The target is a bacterial mobilisation domain-containing protein from Phascolarctobacterium. The site spans two helices near its C-terminus and the loop between them.

Target sequence: MAPKLKTGKNCDLHLRVNTQLKIYIANKAAENNKTINDYCTDILKNYKYANQLMNIEAIQKKKVRLLSNLANNLNQLAKLCNSEKEAPQKEMLLAMWNDLKAIR

Starting minibinder, 89 residues: DSELTMEAILLALDPDKTEEMAEMIKKHSGKPQYAPSVLLLFHALLDDNIDLAKEVIEEVKASSKNNKNAKKIVKEMEEILEEHEKAHQ

Structure prediction before any mutation:
Amino acid sequence: MAPKLKTGKNCDLHLRVNTQLKIYIANKAAENNKTINDYCTDILKNYKYANQLMNIEAIQKKKVRLLSNLANNLNQLAKLCNSEKEAPQKEMLLAMWNDLKAIR
Amino acid sequence: DSELTMEAILLALDPDKTEEMAEMIKKHSGKPQYAPSVLLLFHALLDDNIDLAKEVIEEVKASSKNNKNAKKIVKEMEEILEEHEKAHQ
Repeated sequence: MAPKLKTGKNCDLHLRVNTQLKIYIANKAAENNKTINDYCTDILKNYKYANQLMNIEAIQKKKVRLLSNLANNLNQLAKLCNSEKEAPQKEMLLAMWNDLKAIR
Repeated sequence: DSELTMEAILLALDPDKTEEMAEMIKKHSGKPQYAPSVLLLFHALLDDNIDLAKEVIEEVKASSKNNKNAKKIVKEMEEILEEHEKAHQ
């Protein structure tokens, strides 16, 4: 006898899928010794966590890119100042400032 | 020097590393070191340390006798400080 709804218990999710997808899911669940429900639930949980990890990786990748841009601009500023042939552009200083603020 | 550059950036990002950053600038005094001084200005502004920002600008100004590019950098640093103060009033 299946339990009815209680606080913090399982709920139904109804999806309409084509026949080929249903057969595929049923076969994959059987291959893994799982019910269709358990197999699908595991896939959806893994997808949720994978998206969270990709967002964290994207944030770190952006910071590494900003650090690289900042390092390149700082090196160019130092070369311009040491050569004394050209004055640095204000836009370079502002880009460095904006990159530093975005990293922190 | 790329290793010095990344070290300077990492120090500038850390609010607790002001003395270490200033010491790094002193160790390279005797050369025009305007790039590290610009970073020290940004470090001060990240923490809203206006007194340090002004001190950094004055040191670059004092060390830039008849250097046209240094005078322009000082002007640009002063403009960035002014815009920061307006935004944080």

Binder helix 1 set I9 against target L70, A71 and L74. Helix 3 ran from target C81 to W97, L100 and R104, and helix 5 covered the region around target P88 and K90. All structures and binding effects here were computed, so however plausible, they remain unmeasured predictions.

### Step 1: positions 34 and 80

Y34->L/I80->S sent computed binding sharply down. Binder Y34 had rested on target C81, and I80 on target L93 and L94; the variant could not be placed reliably. Serine probably suited that leucine patch poorly, but either mutation could have been responsible.

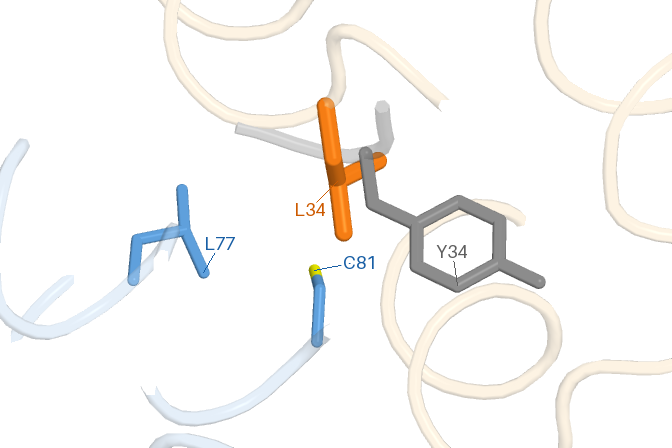
Y34->L near target L77 and C81, with the old side chain gray, the new one orange and target residues blue. These views use one predicted model apiece and draw its polar contacts as dashes; the description keeps to bonds found in a majority of the models.

### Step 2: positions 32 and 45

P32->S/L45->N was predicted to impair binding severely, leaving no dependable pose. Binder P32 had only grazed target N82 and E84, whereas L45 had packed against target W97. A polar amide beside that indole ring seemed the likelier problem.

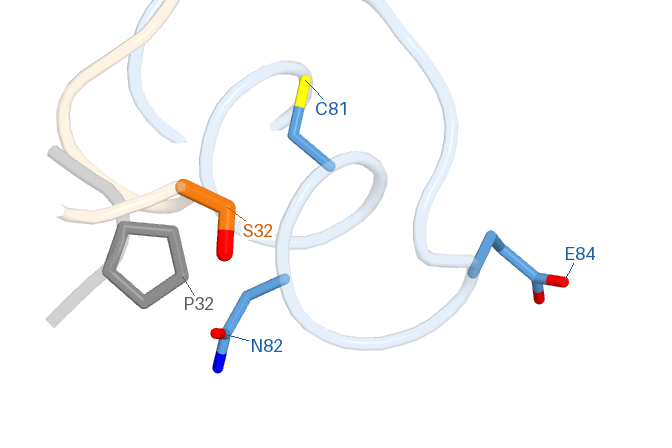
P32->S near target C81, N82 and E84.

### Step 3: positions 12 and 47

With A12->M/D47->P, computed binding went down. In an altered pose, binder M12 reached target L100 and made a backbone hydrogen bond to target R104, which alanine had only brushed. Proline gave up D47's salt bridge to that arginine and may also have strained helix 3.

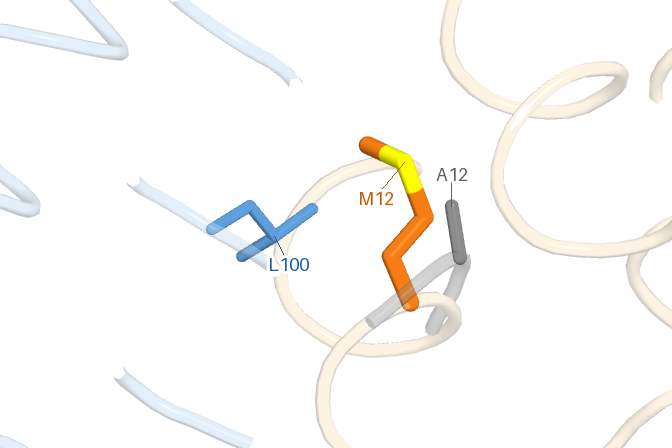
A12->M near target L100, with the old binder overlaid on the new pose.

### Step 4: positions 73 and 76

I73->Q/E76->K lowered computed binding greatly. Binder Q73 still touched target P88, but with a more polar side chain. K76 moved a hydrogen bond from the backbone of target K90 to that of P88, and put a positive charge beside the target lysine, plausibly causing repulsion.

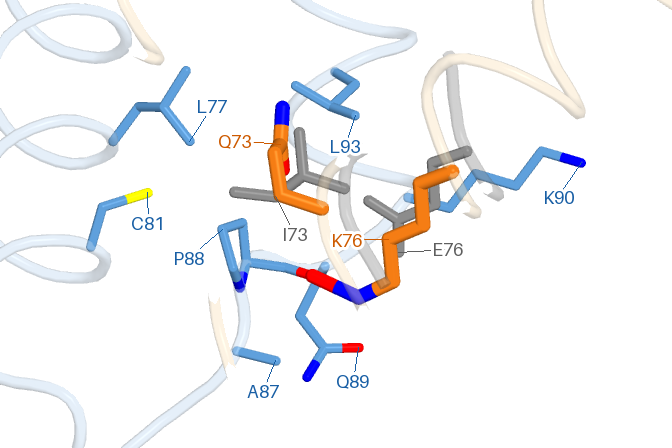
I73->Q/E76->K around target P88, Q89, K90 and L93.

### Step 5: positions 46 and 73

L46->R/I73->L brought a large drop in computed binding, with no trustworthy pose. Binder L46 had nestled among target W97, L100, K101 and R104, where arginine would face two positive neighbours. Changing I73's shape against target P88 may have added to the cost.

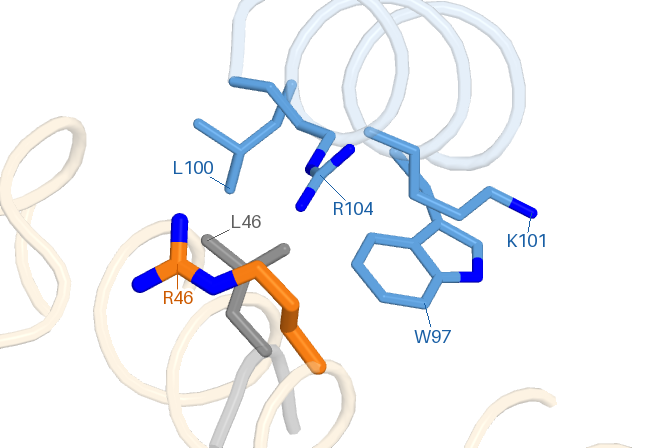
L46->R among target W97, L100, K101 and R104.

### Step 6: positions 47 and 76

D47->E/E76->L left computed binding about level, so the starting design remained the baseline. Binder E47 preserved the salt bridge to target R104. L76 lost the hydrogen bond to the backbone of target K90 but packed against target P88, K90 and L93, possibly an even trade.

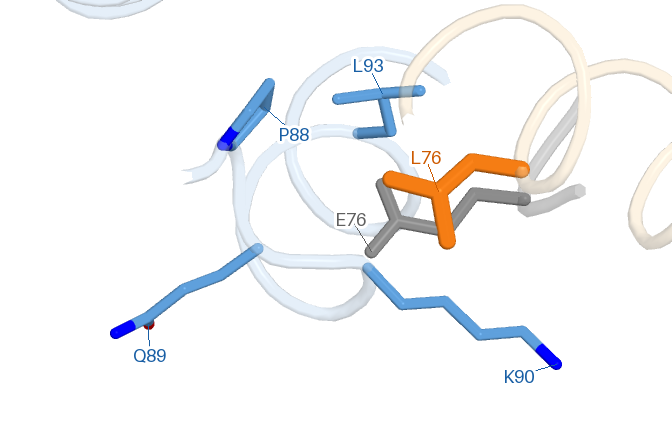
E76->L beside target P88, Q89, K90 and L93.

### Step 7: positions 12 and 42

A12->L/F42->A was predicted to impair binding heavily. Binder F42 had spanned target M96, W97 and L100, while alanine held no lasting contact and the pose shifted. L12 reached target L100 and R104, apparently too little to make up for the missing ring.

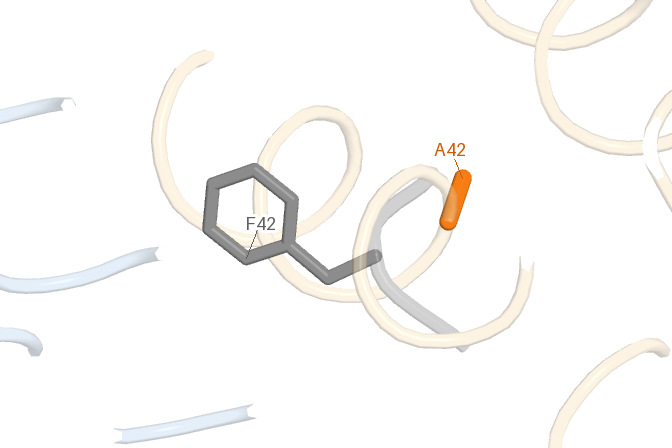
F42->A, with the old binder overlaid on the new pose and no target residue near enough to draw.

### Step 8: positions 39 and 46

Computed binding fell steeply with L39->A/L46->Q, and no convincing pose emerged. Binder L39 had only skimmed target L74, though it may have supported the fold. Glutamine at 46 is neutral, so any harm there would suggest lost hydrophobic packing against target W97 and L100.

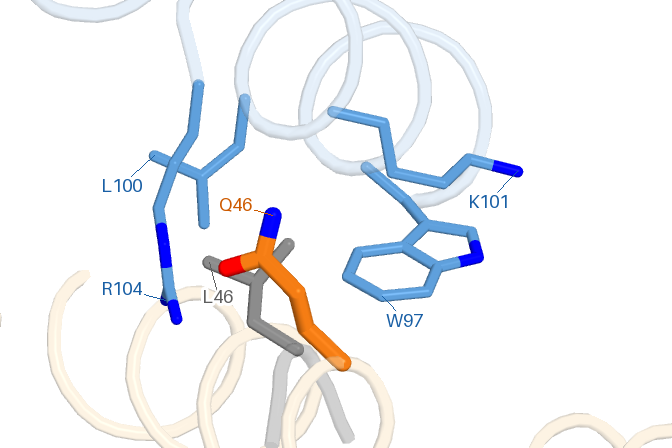
L46->Q near target W97, L100, K101 and R104, with the variant overlaid on the earlier pose.

### Step 9: positions 31 and 76

K31->E/E76->I raised computed binding and became the baseline. Binder I76 lay against target Q89, K90 and L93, replacing glutamate's hydrogen bond with broader packing, and I73 gained target L77. Position 31 had no stable contact before or after. That made isoleucine the more obvious explanation, although the charge reversal could have acted at a distance.

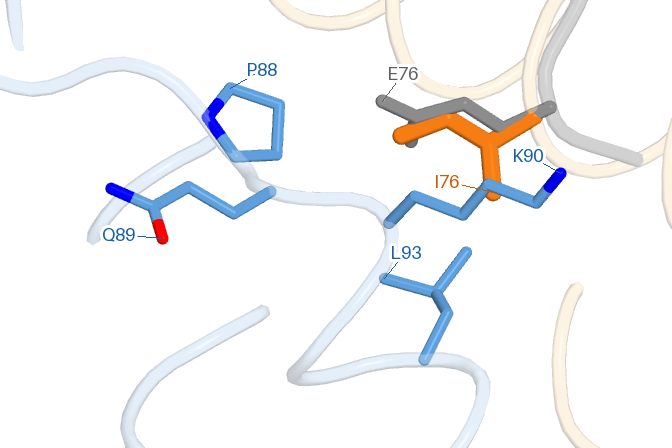
E76->I beside target P88, Q89, K90 and L93.

### Step 10: positions 9 and 76

I9->L/I76->T was predicted to impair binding. Binder L9 kept target L70, A71 and L74 as partners. The smaller, polar T76 lost target Q89, and binder E83 lost its salt bridge to target K90, suggesting a looser hold by helix 5.

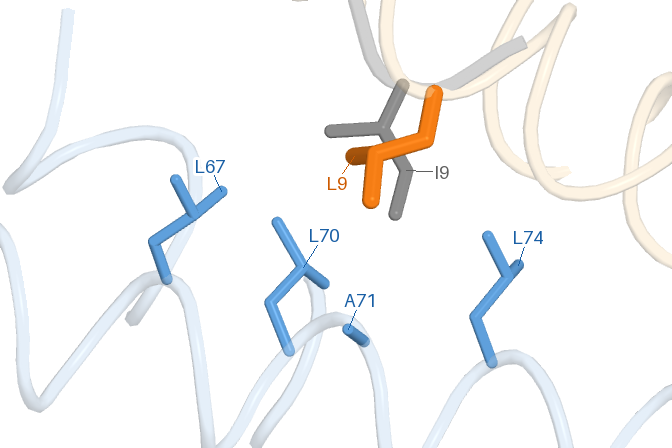
I9->L near target L67, L70, A71 and L74, with the old binder overlaid on the new pose.

### Step 11: positions 67 and 76

N67->I/I76->L made little difference to computed binding and was not kept. Either residue at binder position 67 merely brushed target C81. L76 exchanged target Q89 for P88 while retaining K90 and L93, so leucine seemed a workable substitute here.

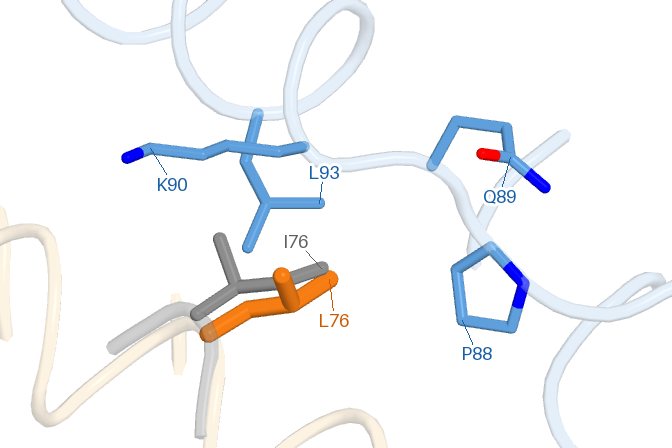
I76->L beside target P88, Q89, K90 and L93.

### Step 12: positions 39 and 83

After L39->Y/E83->D, computed binding went far down. Binder Y39 reached beyond target L74 to L70 and M96, and D83 kept the salt bridge to target K90. However, binder I9, L13 and A35 lost target L70, L100 and A78, respectively. The bulky ring may have gained its contacts by crowding out others.

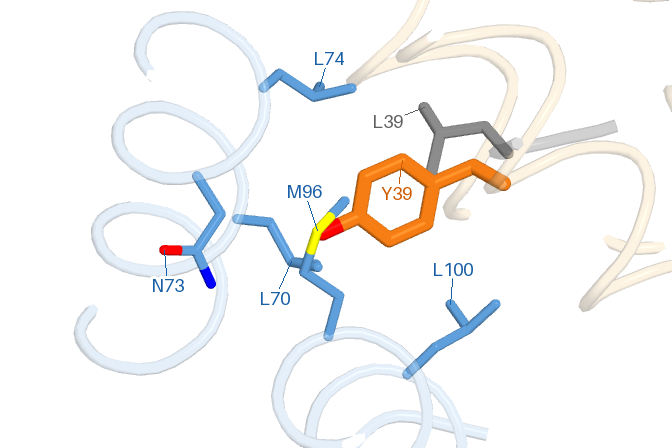
L39->Y among target L70, N73, L74, M96 and L100.

### Step 13: positions 36 and 72

P36->M/K72->I was predicted to improve binding, and both mutations joined the baseline. Binder K72 had touched target A87; I72 instead met target P88, whose ring suits a nonpolar partner. M36, like the proline, hardly reached target L74, and binder L39 lost its contact there. Removing a proline might have steadied helix 3, but the two effects were not separated.

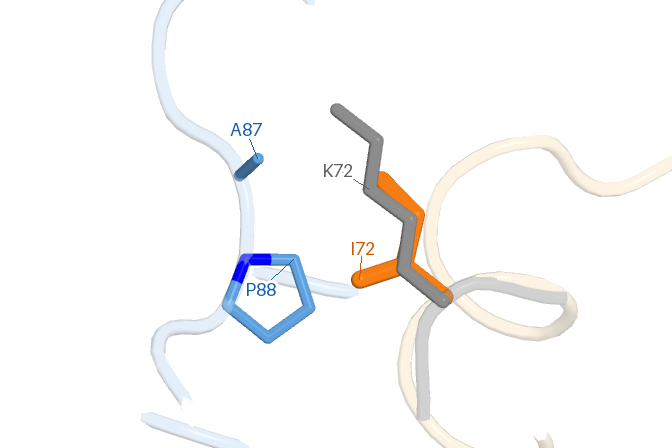
K72->I beside target A87 and P88.

### Step 14: positions 34 and 46

Y34->F/L46->R took computed binding down. Binder F34 still rested on target C81. R46 stayed against target W97, L100 and R104 but lost K101, consistent again with a positive side chain suiting this hydrophobic, positively edged patch less well than leucine.

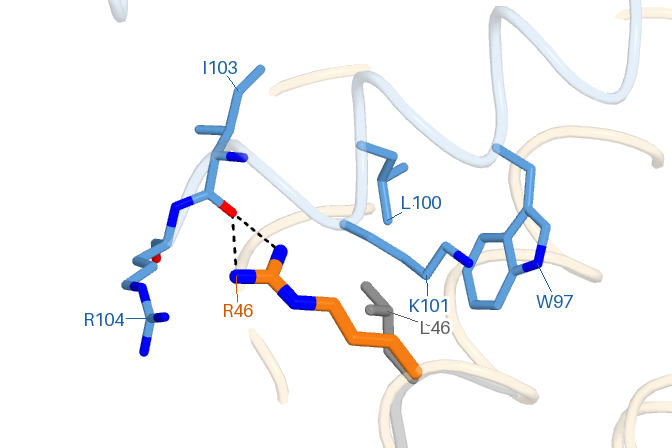
L46->R among target W97, L100, K101, I103 and R104.

### Step 15: positions 72 and 76

Computed binding declined with I72->K/I76->T. Binder K72 returned from target P88 to A87. As in step 10, T76 lost target Q89, and the salt bridge from binder E83 to target K90 disappeared. Both mutations reduced hydrophobic character facing the target loop, a likely reason for the decline.

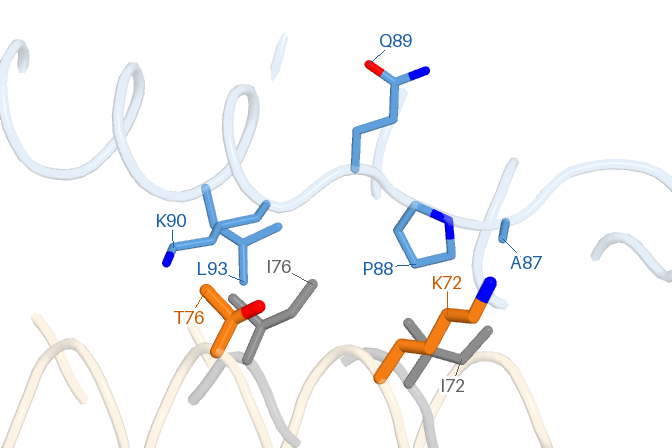
I72->K/I76->T along target A87, P88, Q89, K90 and L93.

### Step 16: positions 9 and 44

I9->L/A44->P was predicted to impair binding greatly. The binder sat differently, with L9 leaving target L74 and gaining target L67 and L100. P44 touched target W97, whereas alanine had made no consistent contact. Proline within helix 3 could have distorted it, though I9->L was never tested alone.

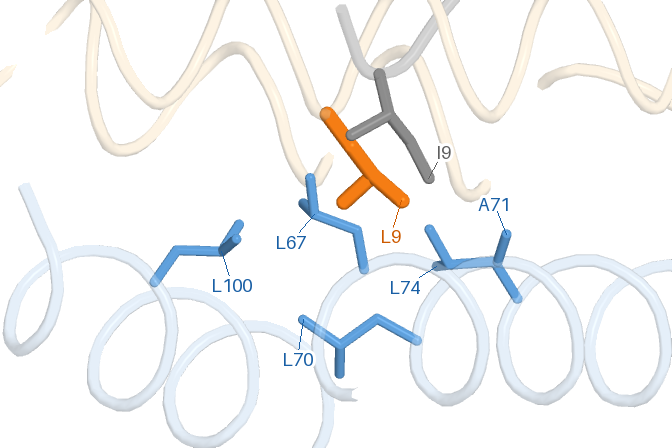
I9->L near target L67, L70, A71, L74 and L100.

### Step 17: positions 34 and 79

Y34->I/E79->S left computed binding essentially unchanged, and the baseline stood. Binder I34 maintained packing against target C81, while S79 replaced a salt bridge to target K90 with a hydrogen bond. New contacts from binder E31 to target C81 and N82 may have offset any loss.

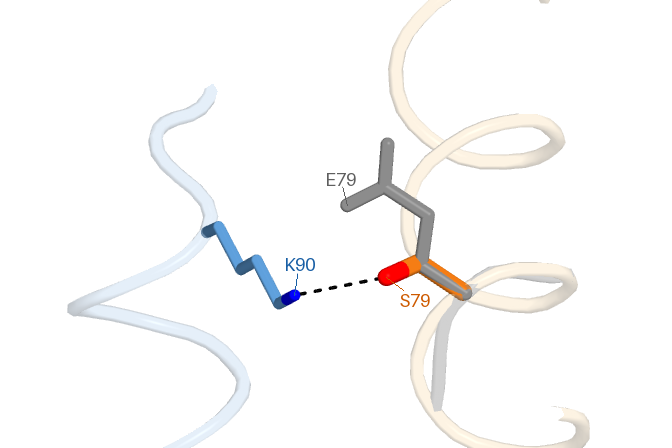
E79->S beside target K90.

### The final design

The best design came from step 13 and carried K31->E/P36->M/K72->I/E76->I. Its computed binding was far above that of the start, with a confidently predicted interface.

Final sequence: DSELTMEAILLALDPDKTEEMAEMIKKHSGEPQYAMSVLLLFHALLDDNIDLAKEVIEEVKASSKNNKNAKIIVKIMEEILEEHEKAHQ

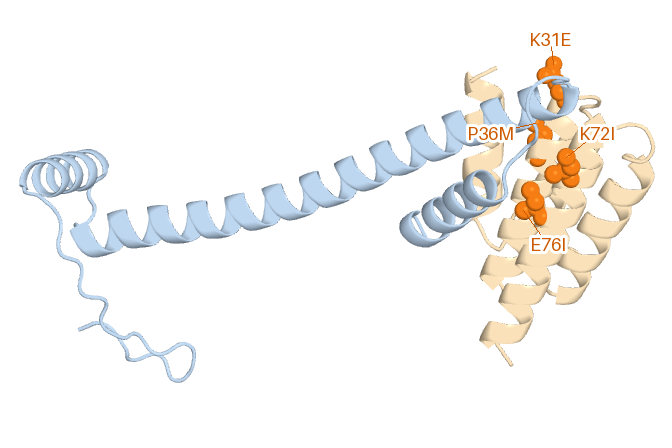
The final complex, with the target pale blue, the binder pale orange and mutated side chains as orange spheres.

Because mutations came in pairs, preferences at single positions are inferences. The predictions favored a hydrophobic core on binder helix 3: aromatic F42 with L45 and L46 around target W97, supported by helix 1's I9 against target L70 and L74. On helix 5, they favored isoleucines at 72 and 73 against target P88, and isoleucine or leucine at 76 against target K90 and L93. Acidic residues at binder 47 and 83 paired with target R104 and K90, while binder 34 and 79 seemed more tolerant.

The predictions argued against shrinking binder F42, placing polar or positive side chains at 45, 46 or 73, and using serine at 80, threonine or lysine at 76, a bulky ring at 39 or new prolines in helix 3.